Side-chain variation in a nanobody designed against glutaredoxin

The target is glutaredoxin, with the sequence: MIEIYGIASESHKCPACDFSVKRLEEDGIEYSIKTVLQDAKTDLGFEYKRDVIDELRRRIGQPKGSLELPKVFVNGIYIGGAKALLDYLDS

The starting nanobody, numbered sequentially and not by an antibody scheme, is: AVQLQASGGGFVQPGGSLRLSCAASGFTSDSVWIGWFRQAPGKEREFVSDIRIIYGKTYYEDSVKGRFTISRDNSKNTVYLQMNSLRAEDTATYYCAATELDGEYIIFRQYWGQGTQVTVSS

The two are predicted to dock like this:
Amino acid sequence: MIEIYGIASESHKCPACDFSVKRLEEDGIEYSIKTVLQDAKTDLGFEYKRDVIDELRRRIGQPKGSLELPKVFVNGIYIGGAKALLDYLDS
Amino acid sequence: AVQLQASGGGFVQPGGSLRLSCAASGFTSDSVWIGWFRQAPGKEREFVSDIRIIYGKTYYEDSVKGRFTISRDNSKNTVYLQMNSLRAEDTATYYCAATELDGEYIIFRQYWGQGTQVTVSS
């Protein structure tokens, strides 16, 4: 089971997330994606999903600092980001 | 600098075959896919096929599966697209393209070669 924390929004792009998702779909591999932000009627046009961010921070042991995306888990095990996932799929 | 040199296009009757070649160089990482997109007049450019250079994993758009085969030579400097059982709808300008992912998250680069015309017509 592949779990991705990333950005799944029409107004805000994560190219590494998008490429990774396309390759999963091309291989017919089931995945889930949890977005750290969503489109919203705010001055910025989006809002952070703090519950998702807090969950991710607990799972990777990073309580503070910037979060580079995507973050990828395979069968509950954190493997890294887009490069780690693509190496997992292609090797 | 990344260089992509495509060749092998031409005119062929339906049911015929062509082989495209792309000589590639200049990448700085091992996370490279090289392959082909095509664009017919009045249509958007569409993915055809690519290959992960270091591992040899291949990807194909559904309409070309079983007819097209992508491969690489042992030096990994040249990628080939063997196009068999060609149909009129395969008529397009074919572009060699490369995707390079440098680092876990930071650099996603797309490179394009010059187009080569493939025309399938009676």

All structures and effects on binding described here come from computation, and none has been measured.

In the first trial, the sequence containing Arg52His is predicted to bind the target more loosely. Arg52, in the binder's CDR2, forms salt bridges with target Asp87 and Asp90, whereas the histidine variant cannot be placed reliably. Histidine is shorter and mostly uncharged, so it probably serves this acidic pair poorly. The starting sequence remains the working design.

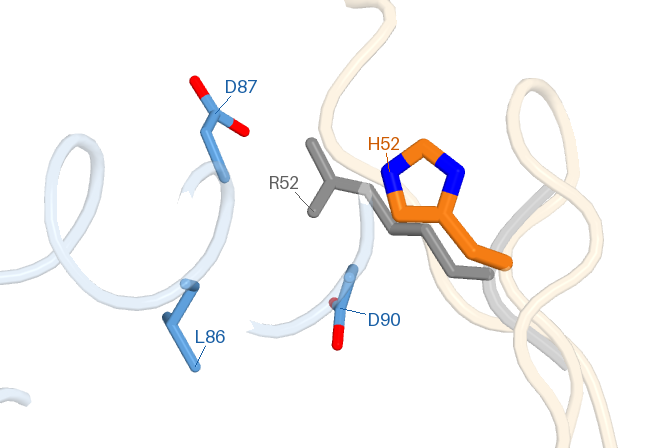
Arg52His, overlaid on the earlier pose, with the old side chain in gray, the new one in orange, and target Leu86, Asp87 and Asp90 in blue. Here and below, any dashes link polar atoms that lie close in one sampled model; the description keeps to bonds found in a majority of the models.

Where Gly103Trp is made in CDR3, the binder's predicted affinity is essentially preserved. Glycine only grazes target Lys83, while tryptophan rests against it. The added contact brings no evident benefit, and the swap is not kept.

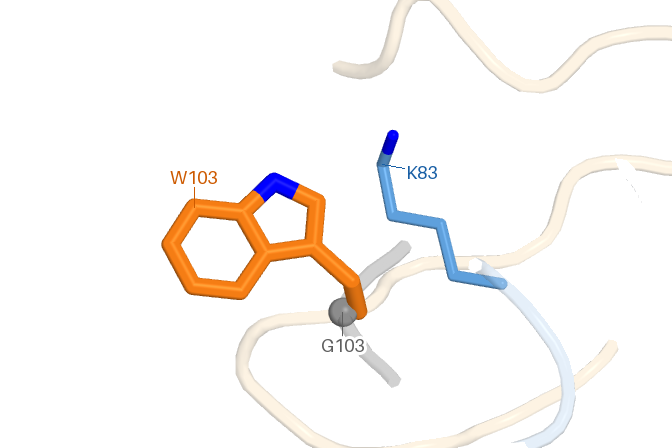
Gly103Trp beside target Lys83.

With Tyr105Arg, also in CDR3, the modelled interaction is reinforced. The tyrosine lies against target Glu68, yet the arginine has no lasting partner. Elsewhere, binder Phe108 gains contact with target Ala16 and Leu86, while binder Leu101 leaves target Ala82. The benefit may come from the loop resettling, since the arginine's own contacts do not explain it. This variant becomes the working design.

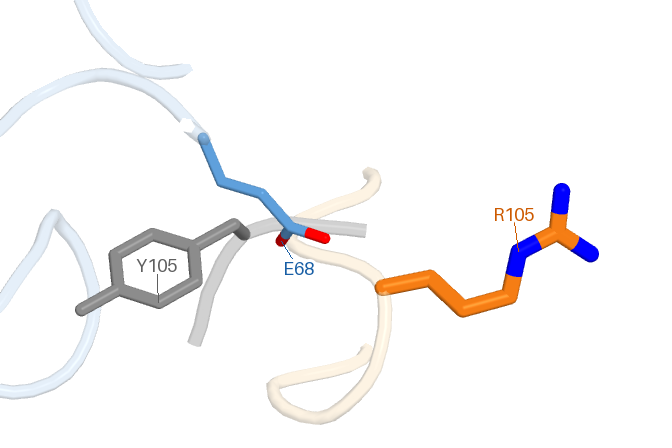
Tyr105Arg near target Glu68, with the earlier binder overlaid on the new pose.

The computed effect of Asp50Gly in CDR2 is strongly unfavorable for binding. Asp50 forms a salt bridge with Arg23 on a target helix, and the glycine variant has no dependable binding position. Losing that charge pair is the likely cause, and the aspartate stays.

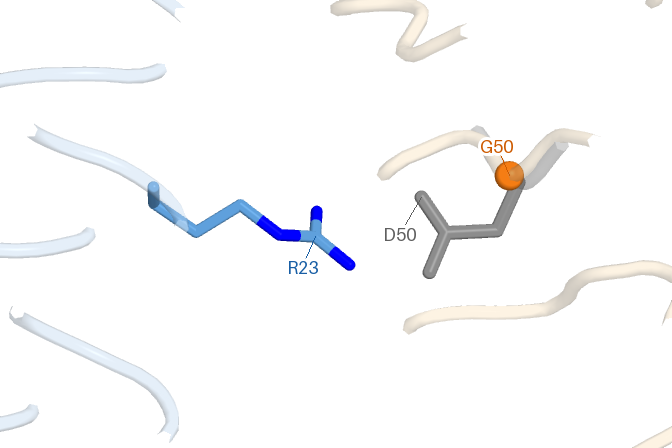
Asp50Gly, overlaid on the earlier pose, beside target Arg23.

The next trial evaluates Tyr59Asn in CDR2, which is predicted neither to help nor to hurt binding appreciably. Asparagine keeps the tyrosine's packing against target Arg23 and Glu26 but lacks its hydrogen bond to target Asp90. Binder Lys57 gains a salt bridge to that aspartate, and binder Phe108 loses contact with target Leu86. The hydrogen bond thus seems dispensable while the packing survives. The working design keeps tyrosine.

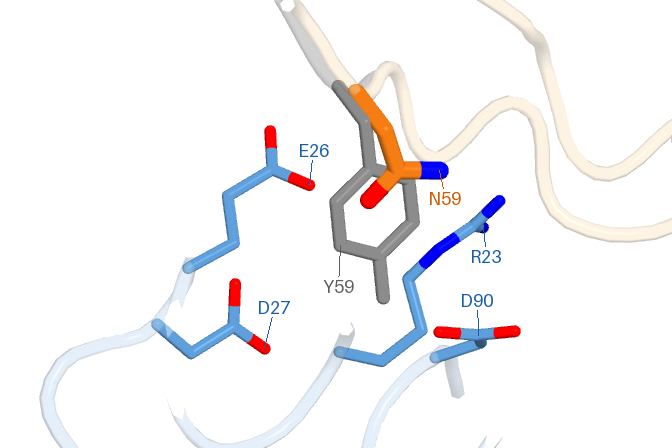
Tyr59Asn among target Arg23, Glu26, Asp27 and Asp90.

The sequence containing Phe108Leu is predicted to bind more tightly. At this CDR3 position, phenylalanine contacts target Ala16, Phe19 and Leu86, whereas leucine sits against Pro15 and Phe19. Binder Asp30 also gains a salt bridge with target Lys83, and binder Leu101 returns to target Ala82. A smaller hydrophobic side chain may cover this nonpolar patch while letting neighboring loops approach. The swap is carried forward.

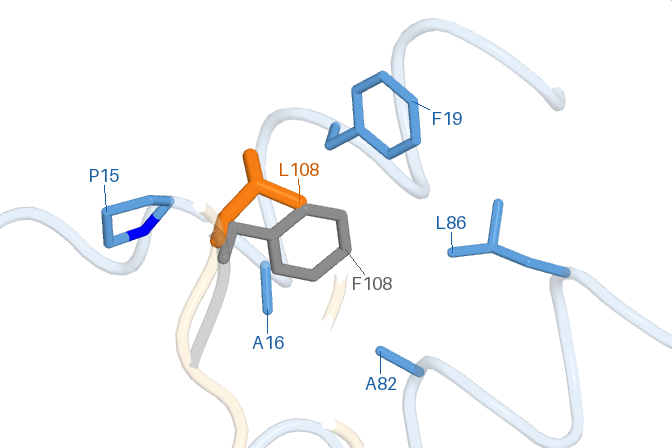
Phe108Leu with target Pro15, Ala16, Phe19, Ala82 and Leu86.

Where Arg52Tyr is made, predicted affinity falls steeply. The arginine's salt bridges to target Asp87 and Asp90 give way to a complex of uncertain geometry. Tyrosine supplies bulk without positive charge, which suggests, as histidine does, that this site needs a cation. Arginine is retained.

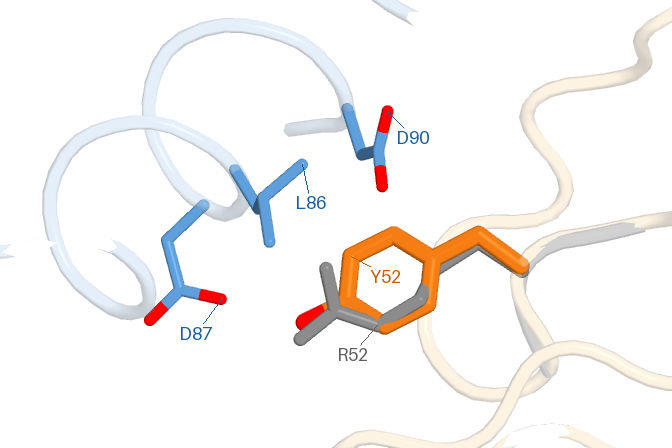
Arg52Tyr, overlaid on the earlier pose, near target Leu86, Asp87 and Asp90.

With Leu101Trp in CDR3, the modelled interaction is severely undermined. Tryptophan keeps the leucine's contacts with target Ala82 and Lys83 and adds Ala16. However, binder Asp30 loses its salt bridge to target Lys83, binder Lys57 its hydrogen bond to the backbone of target Leu89, and binder Leu108 its contact with target Pro15. The large ring appears to fit only by displacing other parts of the interface, and leucine stays.

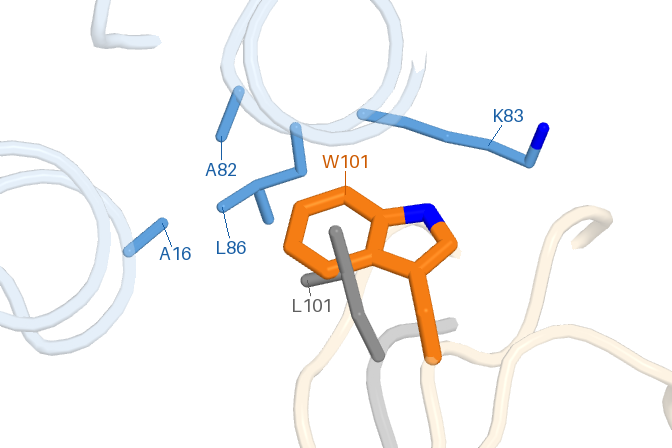
Leu101Trp with target Ala16, Ala82, Lys83 and Leu86.

The computed effect of Tyr59Ser is strongly unfavorable. Serine lacks the tyrosine's hydrogen bond to target Asp90 and scarcely reaches target Arg23 and Glu26, although binder Lys57 again gains a salt bridge to that aspartate. Asparagine, tolerated in an earlier working design, preserves the packing that serine loses, so reach toward this helix is probably what matters. The swap is discarded.

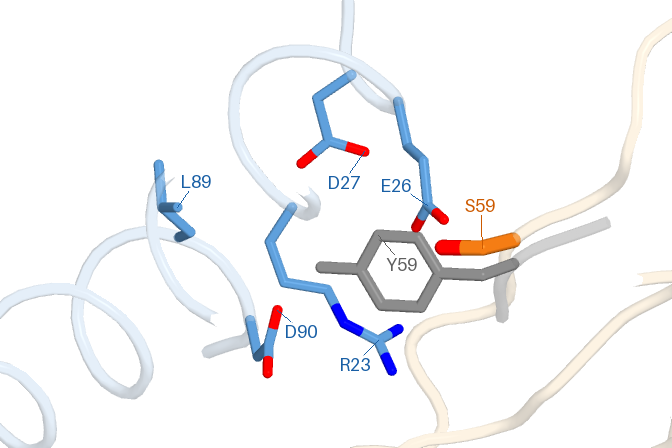
Tyr59Ser among target Arg23, Glu26, Asp27, Leu89 and Asp90.

Binding is next evaluated for Tyr55Arg in CDR2, which is predicted to hurt it greatly. Tyrosine lies across target Asp87, Asp90 and Ser91. Arginine still touches both aspartates and forms a salt bridge with Asp87, but leaves Ser91. Binder Arg52 gains a hydrogen bond to the backbone of target Leu86 and stops packing against target Asp90, while the binder also loses the Trp33 hydrogen bond and the Asp30 salt bridge. Another cation near binder Arg52 may disturb an established network, and the swap is not kept.

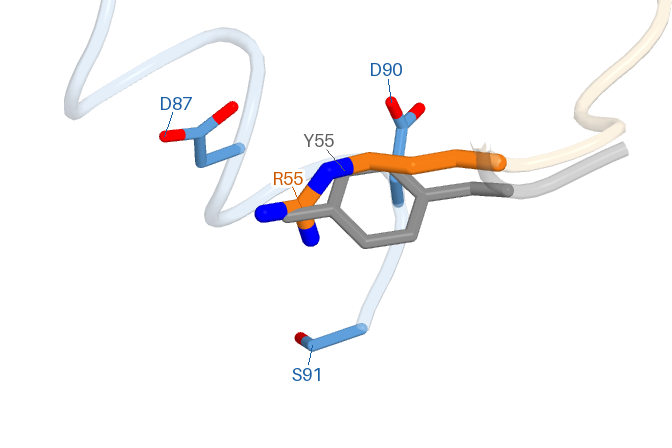
Tyr55Arg beside target Asp87, Asp90 and Ser91.

The sequence containing Asp50Tyr is expected to bind far more loosely. Tyrosine cannot reproduce the aspartate's salt bridge with target Arg23, and no trustworthy arrangement of the complex emerges. Since both a large neutral residue and glycine fare badly, the missing charge is the simplest explanation. The working design is unchanged.

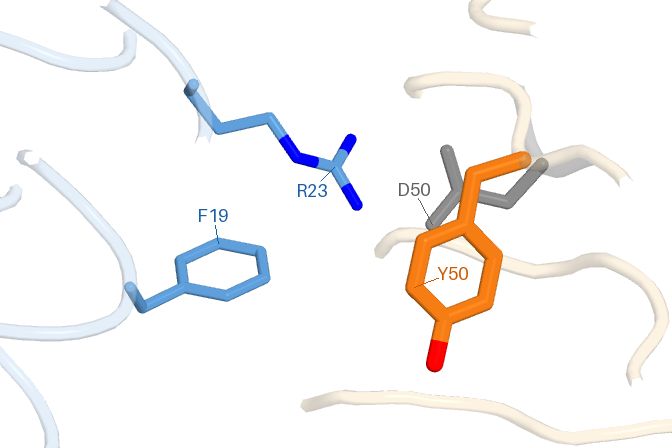
Asp50Tyr, overlaid on the earlier pose, near target Phe19 and Arg23.

Where Asp30Lys is made in CDR1, predicted affinity drops sharply. Asp30 pairs with target Lys83 in the working design, so the swap plausibly turns attraction into repulsion, though the variant's placement is too uncertain to show this. Aspartate is kept.

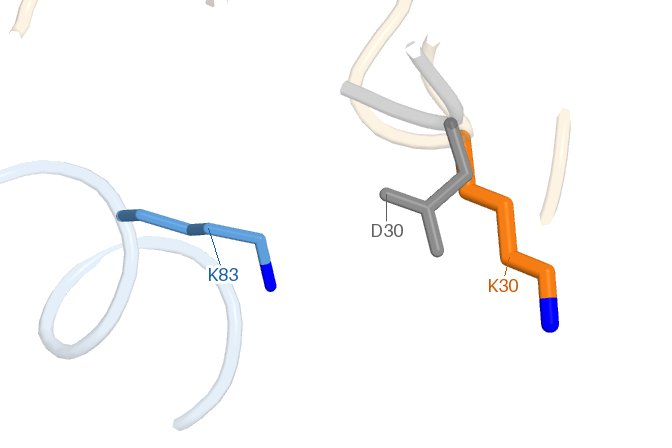
Asp30Lys with target Lys83.

With Thr99Asp in CDR3, the computed interaction is greatly weakened. Threonine rests against target Phe19, while the aspartate variant finds no convincing position on the target. Burying a carboxylate against an aromatic ring would cost it favorable contacts with water, which may account for the loss. Threonine remains.

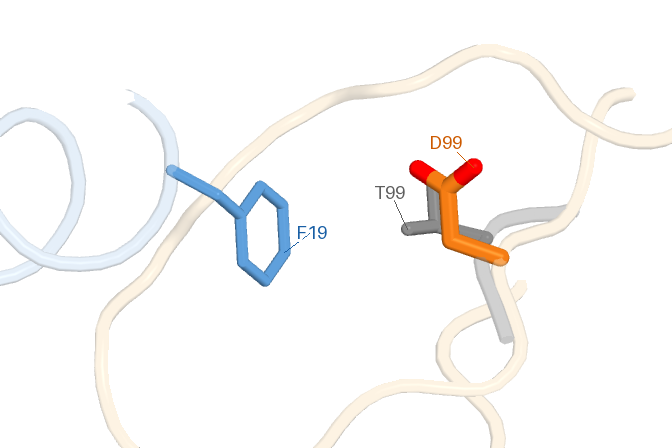
Thr99Asp, overlaid on the earlier pose, beside target Phe19.

The predicted effect of Ile106Asp, also in CDR3, is favorable for binding. Isoleucine lies against the target loop residues Glu68 and Leu69. Aspartate instead contacts target Pro70 and Ala82 and forms hydrogen bonds to the backbone of Ala82 and Lys83. These two residues begin a target helix, where free amide groups and the helix dipole commonly welcome a negative charge, and that is the likely source of the gain. The swap joins the working design.

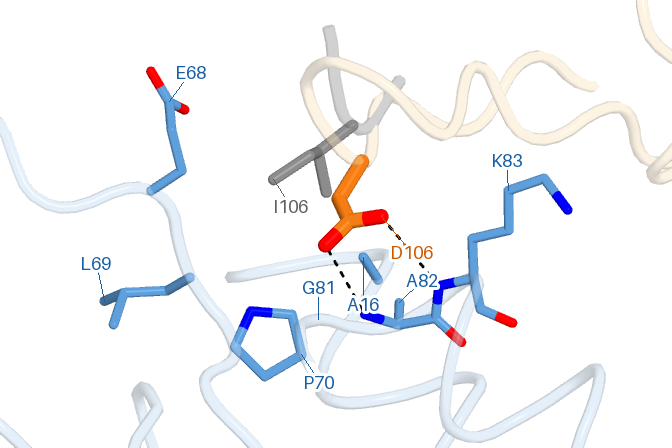
Ile106Asp with target Glu68, Leu69, Pro70, Ala82 and Lys83.

The next trial evaluates Trp33Arg in CDR1, which is predicted to hurt binding severely. Tryptophan packs against target Phe19 and Leu86 and donates a hydrogen bond to target Asp90, whereas the arginine variant cannot be positioned with confidence. Arginine can also donate hydrogen bonds, but it is probably a poor substitute for the broad nonpolar ring. Tryptophan stays.

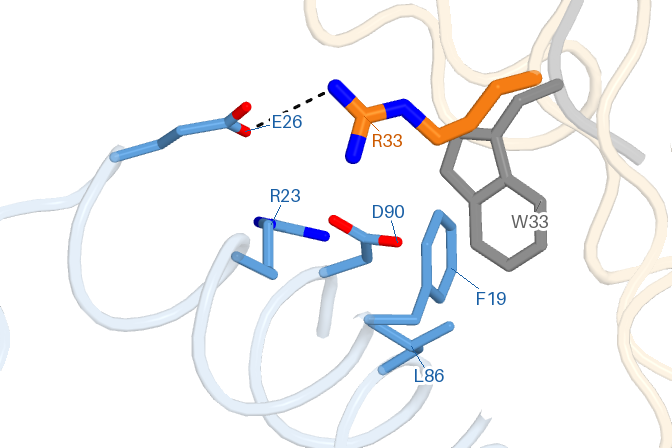
Trp33Arg, overlaid on the earlier pose, among target Phe19, Arg23, Glu26, Leu86 and Asp90.

The sequence containing Arg52Lys is predicted to bind more loosely. Lysine preserves the salt bridges to target Asp87 and Asp90, but binder Trp33 loses its hydrogen bond to the latter and binder Tyr55 its packing against the former. A new hydrogen bond from binder Tyr59 to target Asp27 and contact between binder Asp106 and target Gly81 do not compensate. Beyond its charge, the shape of arginine may help to organize its neighbors, and it is retained.

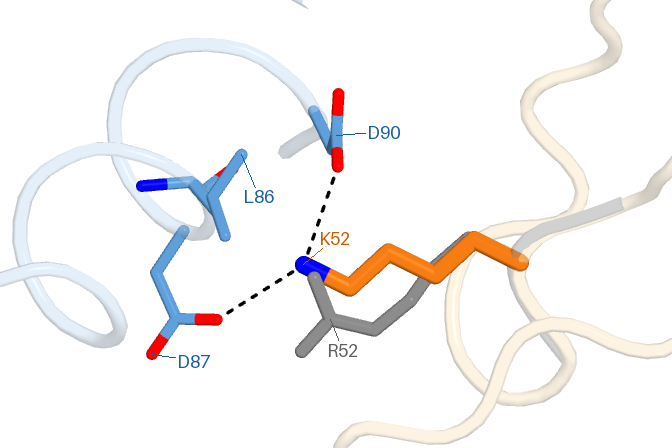
Arg52Lys near target Leu86, Asp87 and Asp90.

Where Tyr55Asn is made, predicted affinity falls a long way. Asparagine touches and hydrogen-bonds to target Asp90 but gives up the tyrosine's contacts with Asp87 and Ser91. Binder Trp33 and Tyr59 both lose their hydrogen bonds to target Asp90, binder Lys57 exchanges packing there for a salt bridge, and binder Asp106 gains contact with target Gly81. As with arginine at this position, a new polar contact seems not to repay the loss of the ring and the disturbance around it. The swap is rejected.

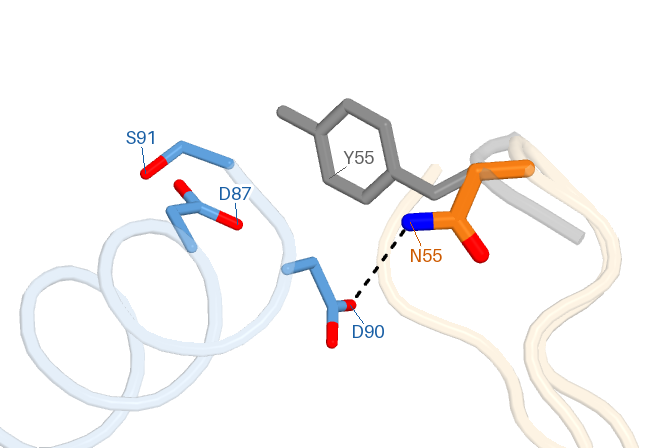
Tyr55Asn beside target Asp87, Asp90 and Ser91.

The best design of the series combines Tyr105Arg, Phe108Leu and Ile106Asp. It is predicted to bind far better than the starting nanobody, with a confidently modelled interface, and its sequence is: AVQLQASGGGFVQPGGSLRLSCAASGFTSDSVWIGWFRQAPGKEREFVSDIRIIYGKTYYEDSVKGRFTISRDNSKNTVYLQMNSLRAEDTATYYCAATELDGERDILRQYWGQGTQVTVSS

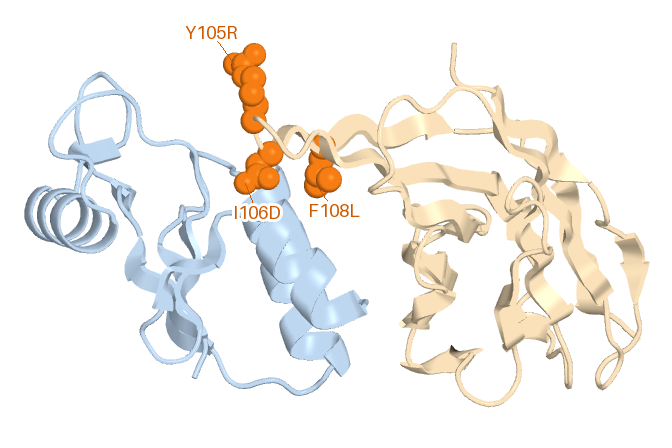
The final complex, with the target in pale blue, the binder in pale orange and the side chains that differ from the start as orange spheres.

The predictions favor a binder that matches the charges on the target's helices, with aspartate at binder position 50 for target Arg23 and arginine, in preference even to lysine, at 52 for target Asp87 and Asp90. Binder Lys57 pairs with target Asp27, although no trial varies it. Aspartate is also preferred to lysine at binder position 30, even though its salt bridge is absent from the final model. Around these charges, the binder does best with tryptophan at 33, tyrosine at 55 and a side chain at 59 long enough to reach target Arg23 and Glu26.

In CDR3, the predictions favor moderately sized, uncharged residues on the nonpolar surface: threonine at 99 and leucine at 108 against target Phe19, and leucine at 101 against target Ala82. They also favor aspartate at 106, facing the backbone at the start of a target helix, and arginine at 105, for less clear reasons. The changes to avoid are removing or reversing paired charges, placing a charge against target Phe19, crowding binder position 101, and gaining a local contact at the expense of the hydrogen bond between binder Trp33 and target Asp90.